Student: The target is a recombinase family protein from Eubacteriales: METPVRIAIYTRVDTADQADIAFNFQERLLEAYAKKQGYEVVVSIRDIGNGLSCDRLGLNALLEISPHQVQGVLVKNVDRIGRDLIQVKNWIEQFETPGRKVLSMDDSMTFIRAIQRS

The starting nanobody, numbered sequentially along its chain, is: QVQLVESGGGLVQPGGSLRLSCAASGSTSSILIMGWYRQAPGEQRESVASMLLRYPPDYADSVKGRFTISRDNAKNTVALQMNSLKPEDTAVYYCHAFSYSGGRMEHYWGQGTQVTVSS

The two are predicted to dock like this:
């Protein structure tokens, strides 16, 4: 019997101003997408920051969770992880090295996979 | 701020059982993970069992099938039932909590409780 894939959802907003509204909207989209894909959302991680650095508390908290407890993280698109492509690729490598997956609602992870091969 | 208080260690013969308990107090609503680590003399501290919120626990391979972690949400306690104990399980056992809220990420540790498995 297959165990459901357990995932985290990750959201980021640039500033604290009206952050709760923006988080709720992103979380609602991610939860609907996860349900459609058959993923079980077990934790929601929220971050406030402009995305210029991936050394951010929420991203670091995701690295602390065991790959056995959480098999993936779902984002709206990769710019929620960060705006610097090199730092984003590095963070994704750290998260995925123990066998976890970064997933995006859009095709931005498909783009990341293509440039990782080059 | 989170405080962790452990109990239940002791001396037991091989094949015996012990139950460790840990009570969390303070700002417990931000705790994501609770679990147990252990450290034998001259060894590095290693993860034994952990629980992410209400979801199924994760165990070290060496204890899987023998140890069971559980929690009481109403009392903010986590317990480790240790069955079929072996001399290799001898260590100081530490309760661990990992917390995250948007502005703070913290690891909390209990004082440790000695478990000794010896004939």

Tutor: All the structures and binding outcomes we discuss come from a prediction model, not from measurements.

Student: What happens with Met105 to Leu, in the binder's CDR3?

Tutor: It is predicted to diminish binding. Met105 rests against the target's Asn60 and Ala61, on a helix. The leucine variant has no reliable bound position, so its contacts cannot tell us why. The starting design remains the parent, the design on which the next variant is built.

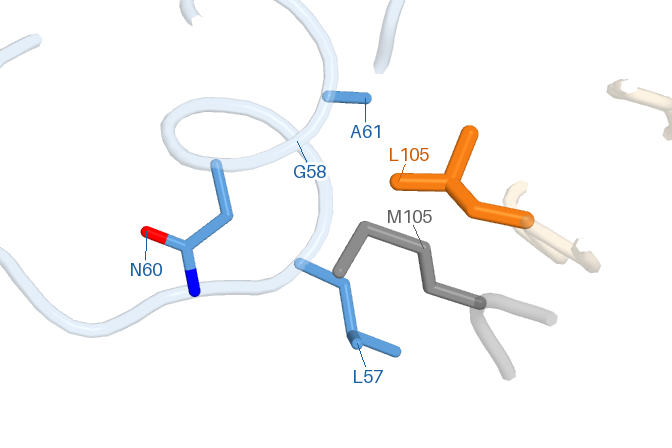
Met105 to Leu near the target's Leu57, Asn60 and Ala61, with the old side chain gray, the new one orange and target residues blue. Here and below, any dashes link polar atoms that lie close in one sampled model; the discussion ignores those that don't recur across predictions.

Student: And Tyr55 to Arg, in CDR2?

Tutor: This too is predicted to diminish binding, and it is dropped. Tyr55 lies against the target's Glu40 and Val42. Arginine could in principle pair with the glutamate, but this variant cannot be placed on the target with any certainty.

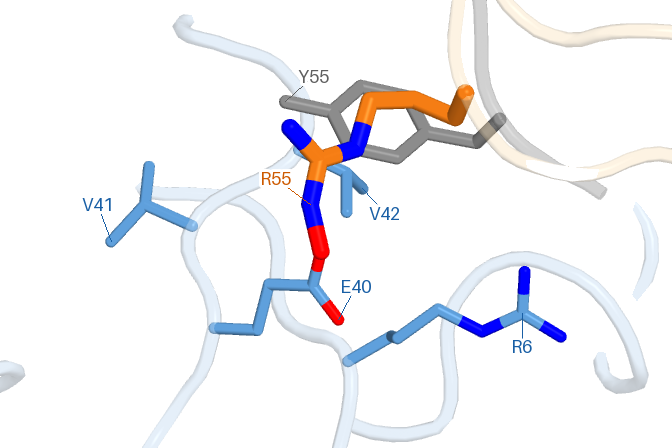
Tyr55 to Arg beside the target's Arg6, Glu40 and Val42.

Student: What about Asp58 to Met, in the same loop?

Tutor: Predicted binding diminishes, so the parent stays. Asp58 hydrogen-bonds to the target's Ser66 and His68 and touches Gln69. Methionine is poorly equipped to replace those bonds, which may be why no dependable complex emerges.

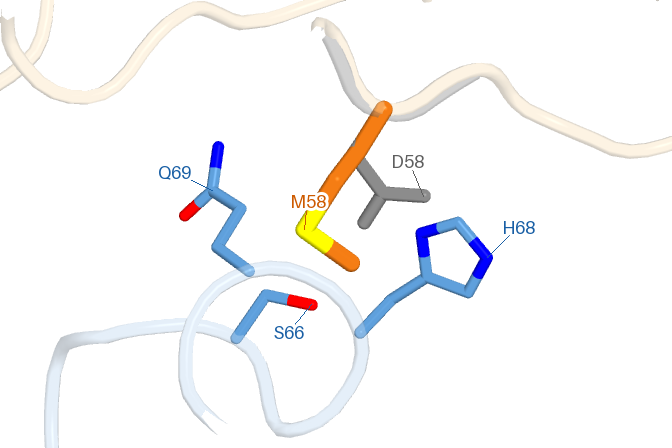
Asp58 to Met, overlaid on the parent's pose, with the target's Ser66, His68 and Gln69.

Student: How does Pro56 to Ile, also in CDR2, fare?

Tutor: It is predicted to boost binding greatly, and this variant becomes the parent. Proline only grazes the target's Arg6. Isoleucine nestles against Arg6, Val42 and Gln69, and its backbone hydrogen-bonds to Gln69. The gain plausibly comes from a larger hydrophobic side chain together with a backbone NH, which proline lacks. Elsewhere, the binder's Asp58 adds packing against target Ser66, while its Tyr55 loses touch with target Val42 and its Tyr100 loses a hydrogen bond to target Asp47.

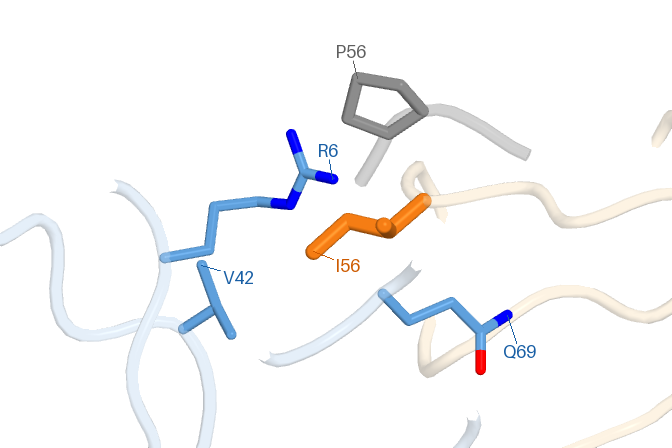
Pro56 to Ile among the target's Arg6, Val42 and Gln69.

Student: What does Met105 to Leu do on this parent?

Tutor: It is predicted to leave binding about the same, and is not kept. Leucine preserves the contacts with the target's Asn60 and Ala61 and adds Leu57, and the binder's Tyr100 regains its bond to target Asp47. The mutation is now tolerated, perhaps because Ile56 anchors the complex more securely.

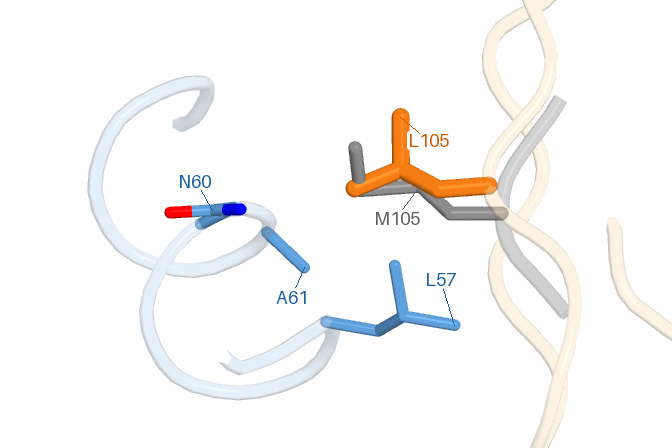
Met105 to Leu with the target's Leu57, Asn60 and Ala61.

Student: And Tyr55 to Arg together with Met105 to Leu?

Tutor: The pair is predicted to boost binding, and both mutations enter the parent. Tyr55 has no lasting target contact at this stage, whereas arginine forms a salt bridge with the target's Glu40. Leu105 again reaches target Leu57, and Tyr100 again recovers its bond. Since Leu105 alone makes little difference, the new charge pair is the likely source of the gain. Each mutation is unfavorable in the starting design, so the background matters.

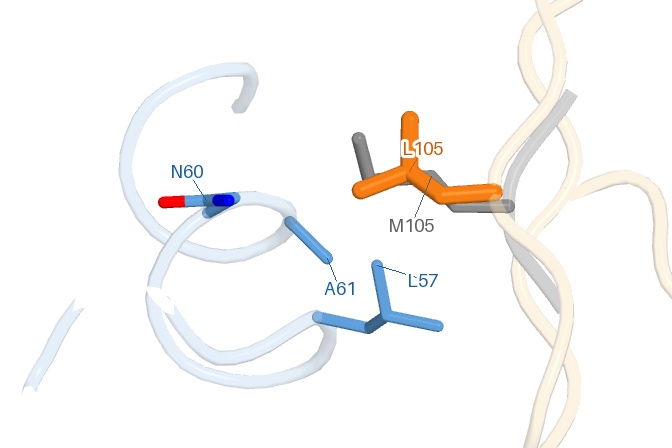
Met105 to Leu, one of the two mutations, against the target's Leu57, Asn60 and Ala61.

Student: What comes of Asp58 to Thr?

Tutor: Diminished binding is predicted, so aspartate stays. Threonine still touches the target's Gln69 but loses Ser66 and His68, hydrogen bonds included. The binder's Ser50 gains a backbone bond to Gln69, apparently too little to compensate. Being polar does not seem sufficient at position 58.

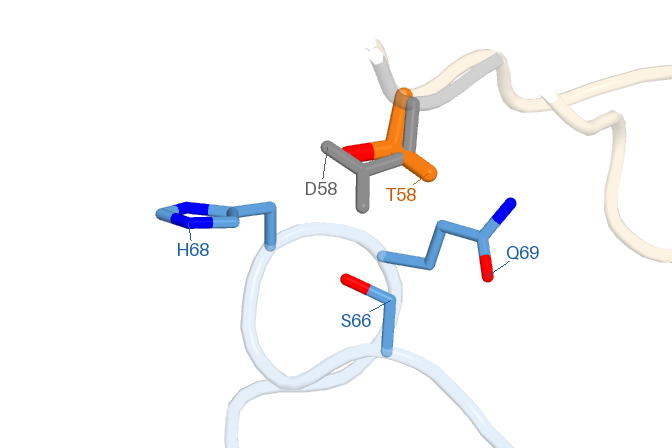
Asp58 to Thr beside the target's Ser66, His68 and Gln69.

Student: How about Arg55 to Tyr with Pro57 to Thr, both in CDR2?

Tutor: Together they are predicted to diminish binding, and neither is kept. Tyrosine trades the salt bridge to the target's Glu40 for a faint contact with Val42. Position 57 only brushes target Gln69 with either residue. The lost charge pair is a reasonable explanation, though removing proline could also loosen the loop.

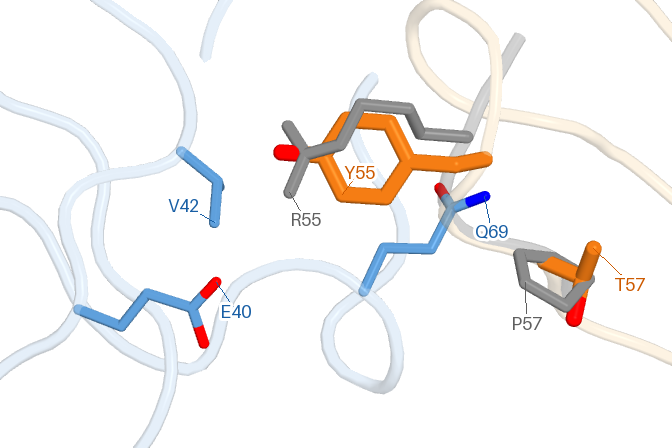
Arg55 to Tyr and Pro57 to Thr with the target's Glu40, Val42 and Gln69.

Student: And Arg55 to Gly with Tyr100 to Phe, in CDR3?

Tutor: This variant is predicted to diminish binding and is set aside. Glycine gives up the salt bridge. Phenylalanine keeps the ring's contacts with the target's Ile45, Leu57, Gly58 and Ala61, but lacks the hydroxyl and loses the hydrogen bonds to Asp47 and to the backbones of Arg46 and Gly58. Both mutations remove polar interactions, and their shares cannot be separated.

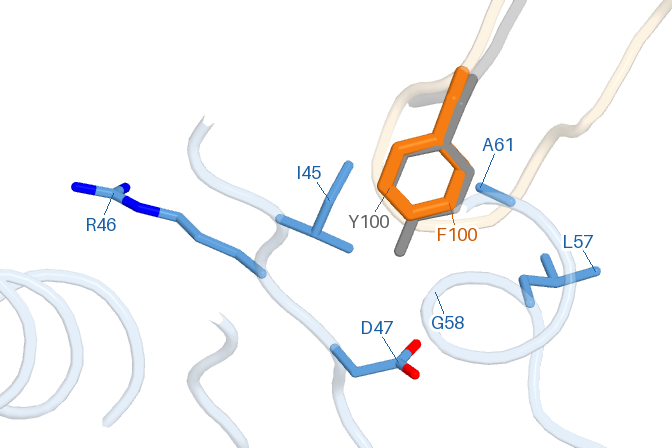
Tyr100 to Phe among the target's Ile45, Arg46, Asp47, Leu57, Gly58 and Ala61.

Student: What follows from Leu52 to Ala plus Ile56 to Gly, in CDR2?

Tutor: They are predicted to diminish binding sharply, so the parent stands. Leu52 sits against the target's Ile65 and Gln69, and Ile56 against Arg6, Val42 and Gln69. With both cut back, the binder finds no convincing placement. Lost hydrophobic packing is a likely cause, and glycine's flexibility may add to it, but neither mutation can be singled out.

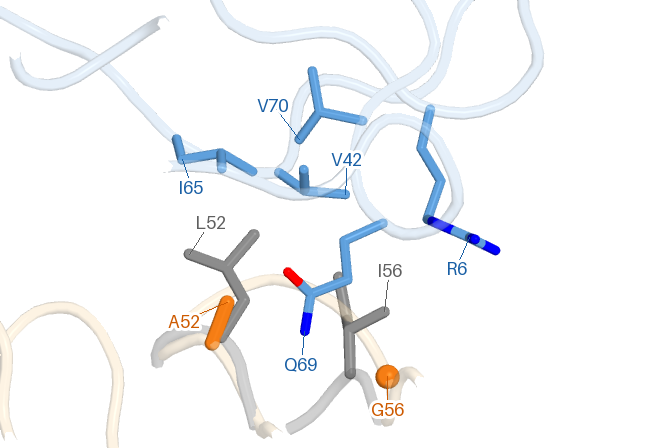
Leu52 to Ala and Ile56 to Gly, overlaid on the parent's pose, with the target's Arg6, Val42, Ile65 and Gln69.

Student: What about Arg55 to Tyr with Leu105 to Phe?

Tutor: The prediction is diminished binding, and both are discarded. Phenylalanine retains leucine's contacts and adds the target's Glu64, which the binder's Ile33 now touches as well. Tyrosine again forfeits the bridge to target Glu40. All three variants that remove Arg55 fall behind, which suggests the bridge matters, although each carries a second mutation.

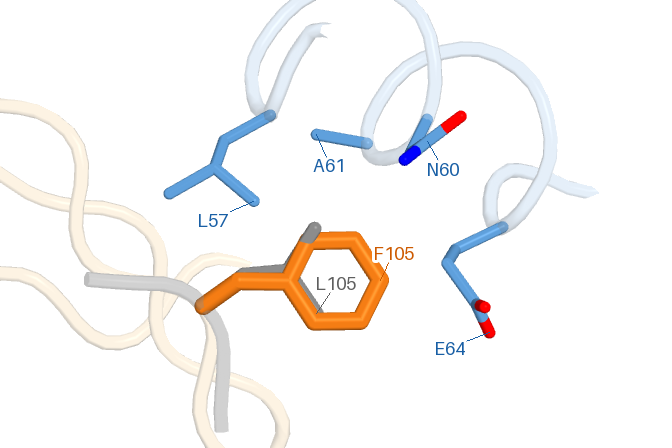
Leu105 to Phe along the target's Leu57, Asn60, Ala61 and Glu64.

Student: And Pro57 to Met by itself?

Tutor: It is predicted to diminish binding, so proline remains. Either residue just skims the target's Gln69, so the contacts do not explain the result. Proline's rigidity may help position its binder neighbors, Ile56 and Asp58.

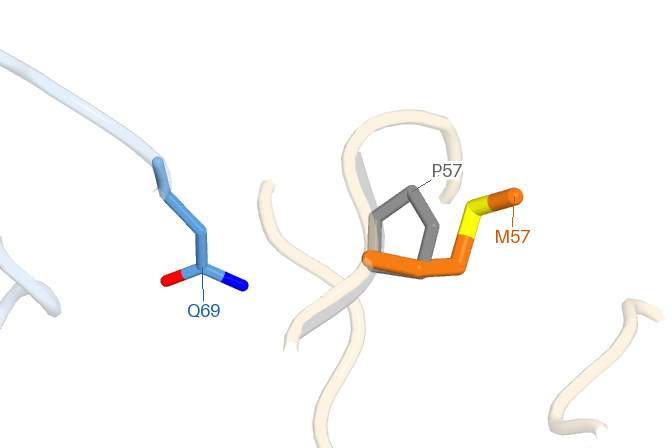
Pro57 to Met near the target's Gln69.

Student: What does Ser50 to Ala do, in CDR2?

Tutor: Binding is predicted to diminish, and serine is retained. Ser50 hydrogen-bonds to the target's Gln69. Alanine has no hydroxyl and bonds to it through the backbone instead. Meanwhile the binder's Ile33 picks up target Glu64 and its Leu105 loses target Ala61, hinting that the hydroxyl helps set how the binder sits.

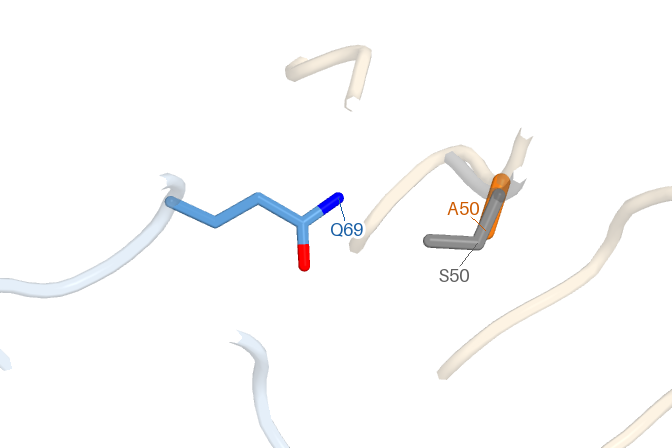
Ser50 to Ala next to the target's Gln69.

Student: How does Asp58 to Asn compare with the parent?

Tutor: It is predicted to diminish binding and is not adopted. Asparagine has nearly the same shape and keeps the packing and the hydrogen bond to the target's Ser66, but loses the bond to His68. Taken with methionine and threonine, this suggests that the target loop prefers a charged carboxylate here.

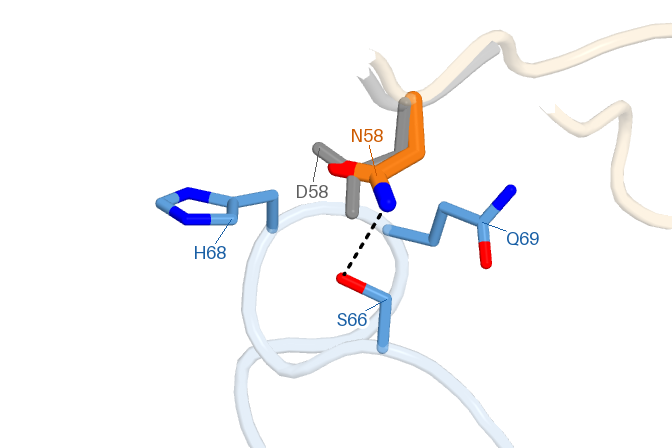
Asp58 to Asn facing the target's Ser66, His68 and Gln69.

Student: What about Phe98 to Tyr, in CDR3?

Tutor: That is predicted to diminish binding greatly, leaving the parent unchanged. Both rings lie against the target's Ala61 and Glu64, but other binder residues suffer. Tyr100 loses its bonds to target Asp47 and the Gly58 backbone, and Leu105 loses target Ala61. The added hydroxyl may fit poorly and displace CDR3.

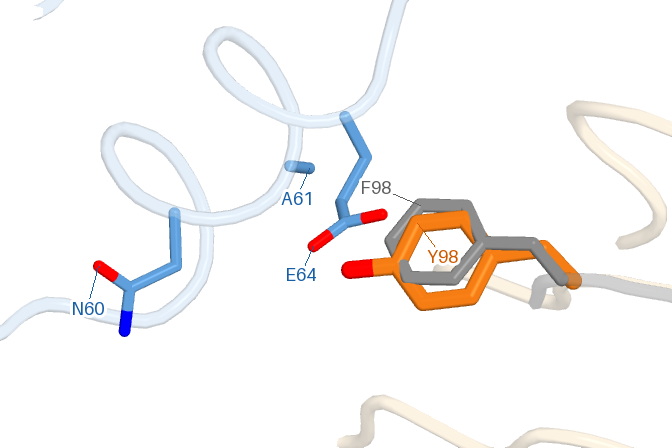
Phe98 to Tyr beside the target's Asn60, Ala61 and Glu64.

Student: And Phe98 to Leu?

Tutor: Leucine is predicted to boost binding, making this variant the parent. It keeps contact with the target's Glu64 and gives up Ala61, while the binder's Leu32, in CDR1, gains contact with target Ile45. Given the tyrosine result, space here may be tight, with a smaller hydrophobic side chain letting the surrounding loops settle closer.

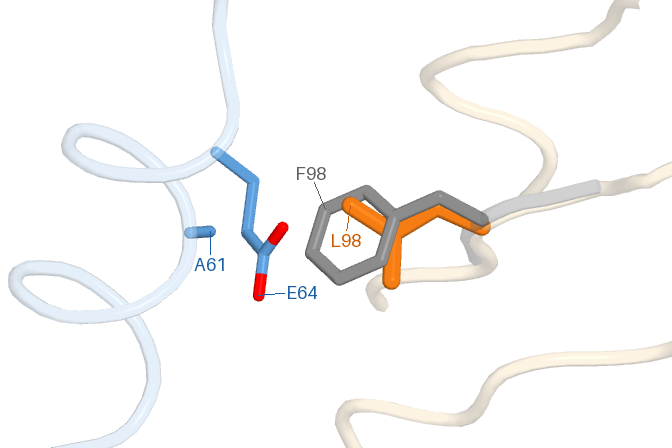
Phe98 to Leu beside the target's Ala61 and Glu64.

Student: What happens with Leu52 to Asn?

Tutor: Predicted binding diminishes steeply, so leucine stays. Leu52 contacts the target's Ile65 and Gln69, whereas the asparagine variant has no trustworthy bound arrangement. The two side chains are broadly similar in size, which points to a need for hydrophobic character here.

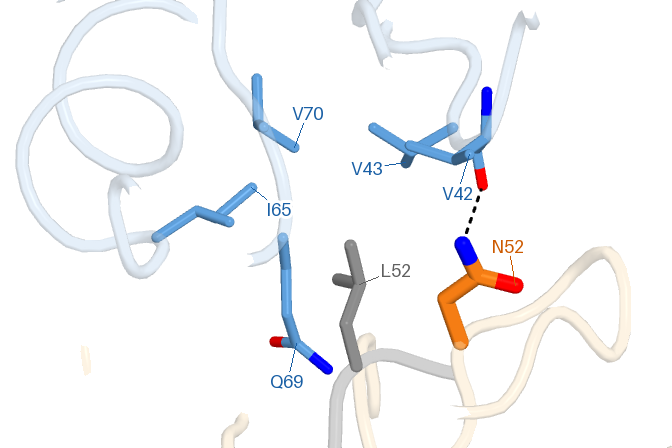
Leu52 to Asn among the target's Val42, Val43, Ile65, Gln69 and Val70.

Student: Which design comes out best overall?

Tutor: The one carrying Tyr55 to Arg, Pro56 to Ile, Phe98 to Leu and Met105 to Leu, which together are predicted to boost binding greatly over the start. Its sequence is: QVQLVESGGGLVQPGGSLRLSCAASGSTSSILIMGWYRQAPGEQRESVASMLLRRIPDYADSVKGRFTISRDNAKNTVALQMNSLKPEDTAVYYCHALSYSGGRLEHYWGQGTQVTVSS

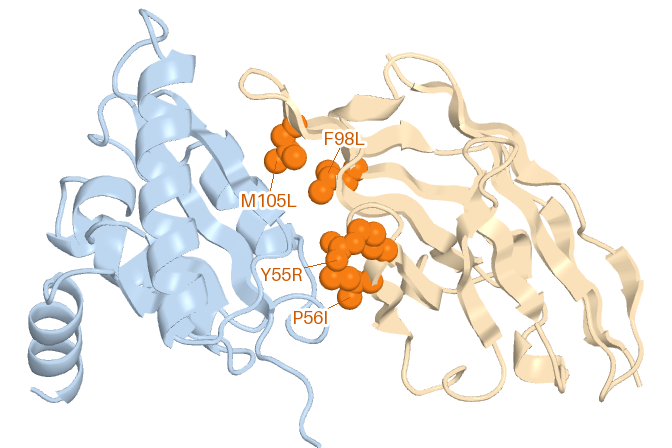
The whole final complex, with the target pale blue, the binder pale orange and the side chains that differ from the start as orange spheres.

Student: So what does this target want from a binder?

Tutor: In CDR2, the predictions favor hydrophobic side chains surrounded by specific polar partners. Leu52 covers the target's Ile65 and Gln69, and Ile56 meets Arg6, Val42 and Gln69 while offering a backbone hydrogen bond. Around them, they favor Ser50 for target Gln69, Asp58 for target Ser66 and His68, proline at 57 and, once Ile56 is present, a positive Arg55 opposite target Glu40.

In CDR3, they favor a modest hydrophobic residue, leucine, at 98. Tyr100 supplies both ring packing and hydrogen bonds, though its contribution is never isolated. Position 105 accepts leucine or methionine against the target helix when Ile56 is in place.

They disfavor polar asparagine at 52, shrinking 52 and 56 together, and tyrosine at 98 most strongly. They also argue against giving up the hydroxyl at 50, the salt bridge at 55, the proline at 57 or the carboxylate at 58.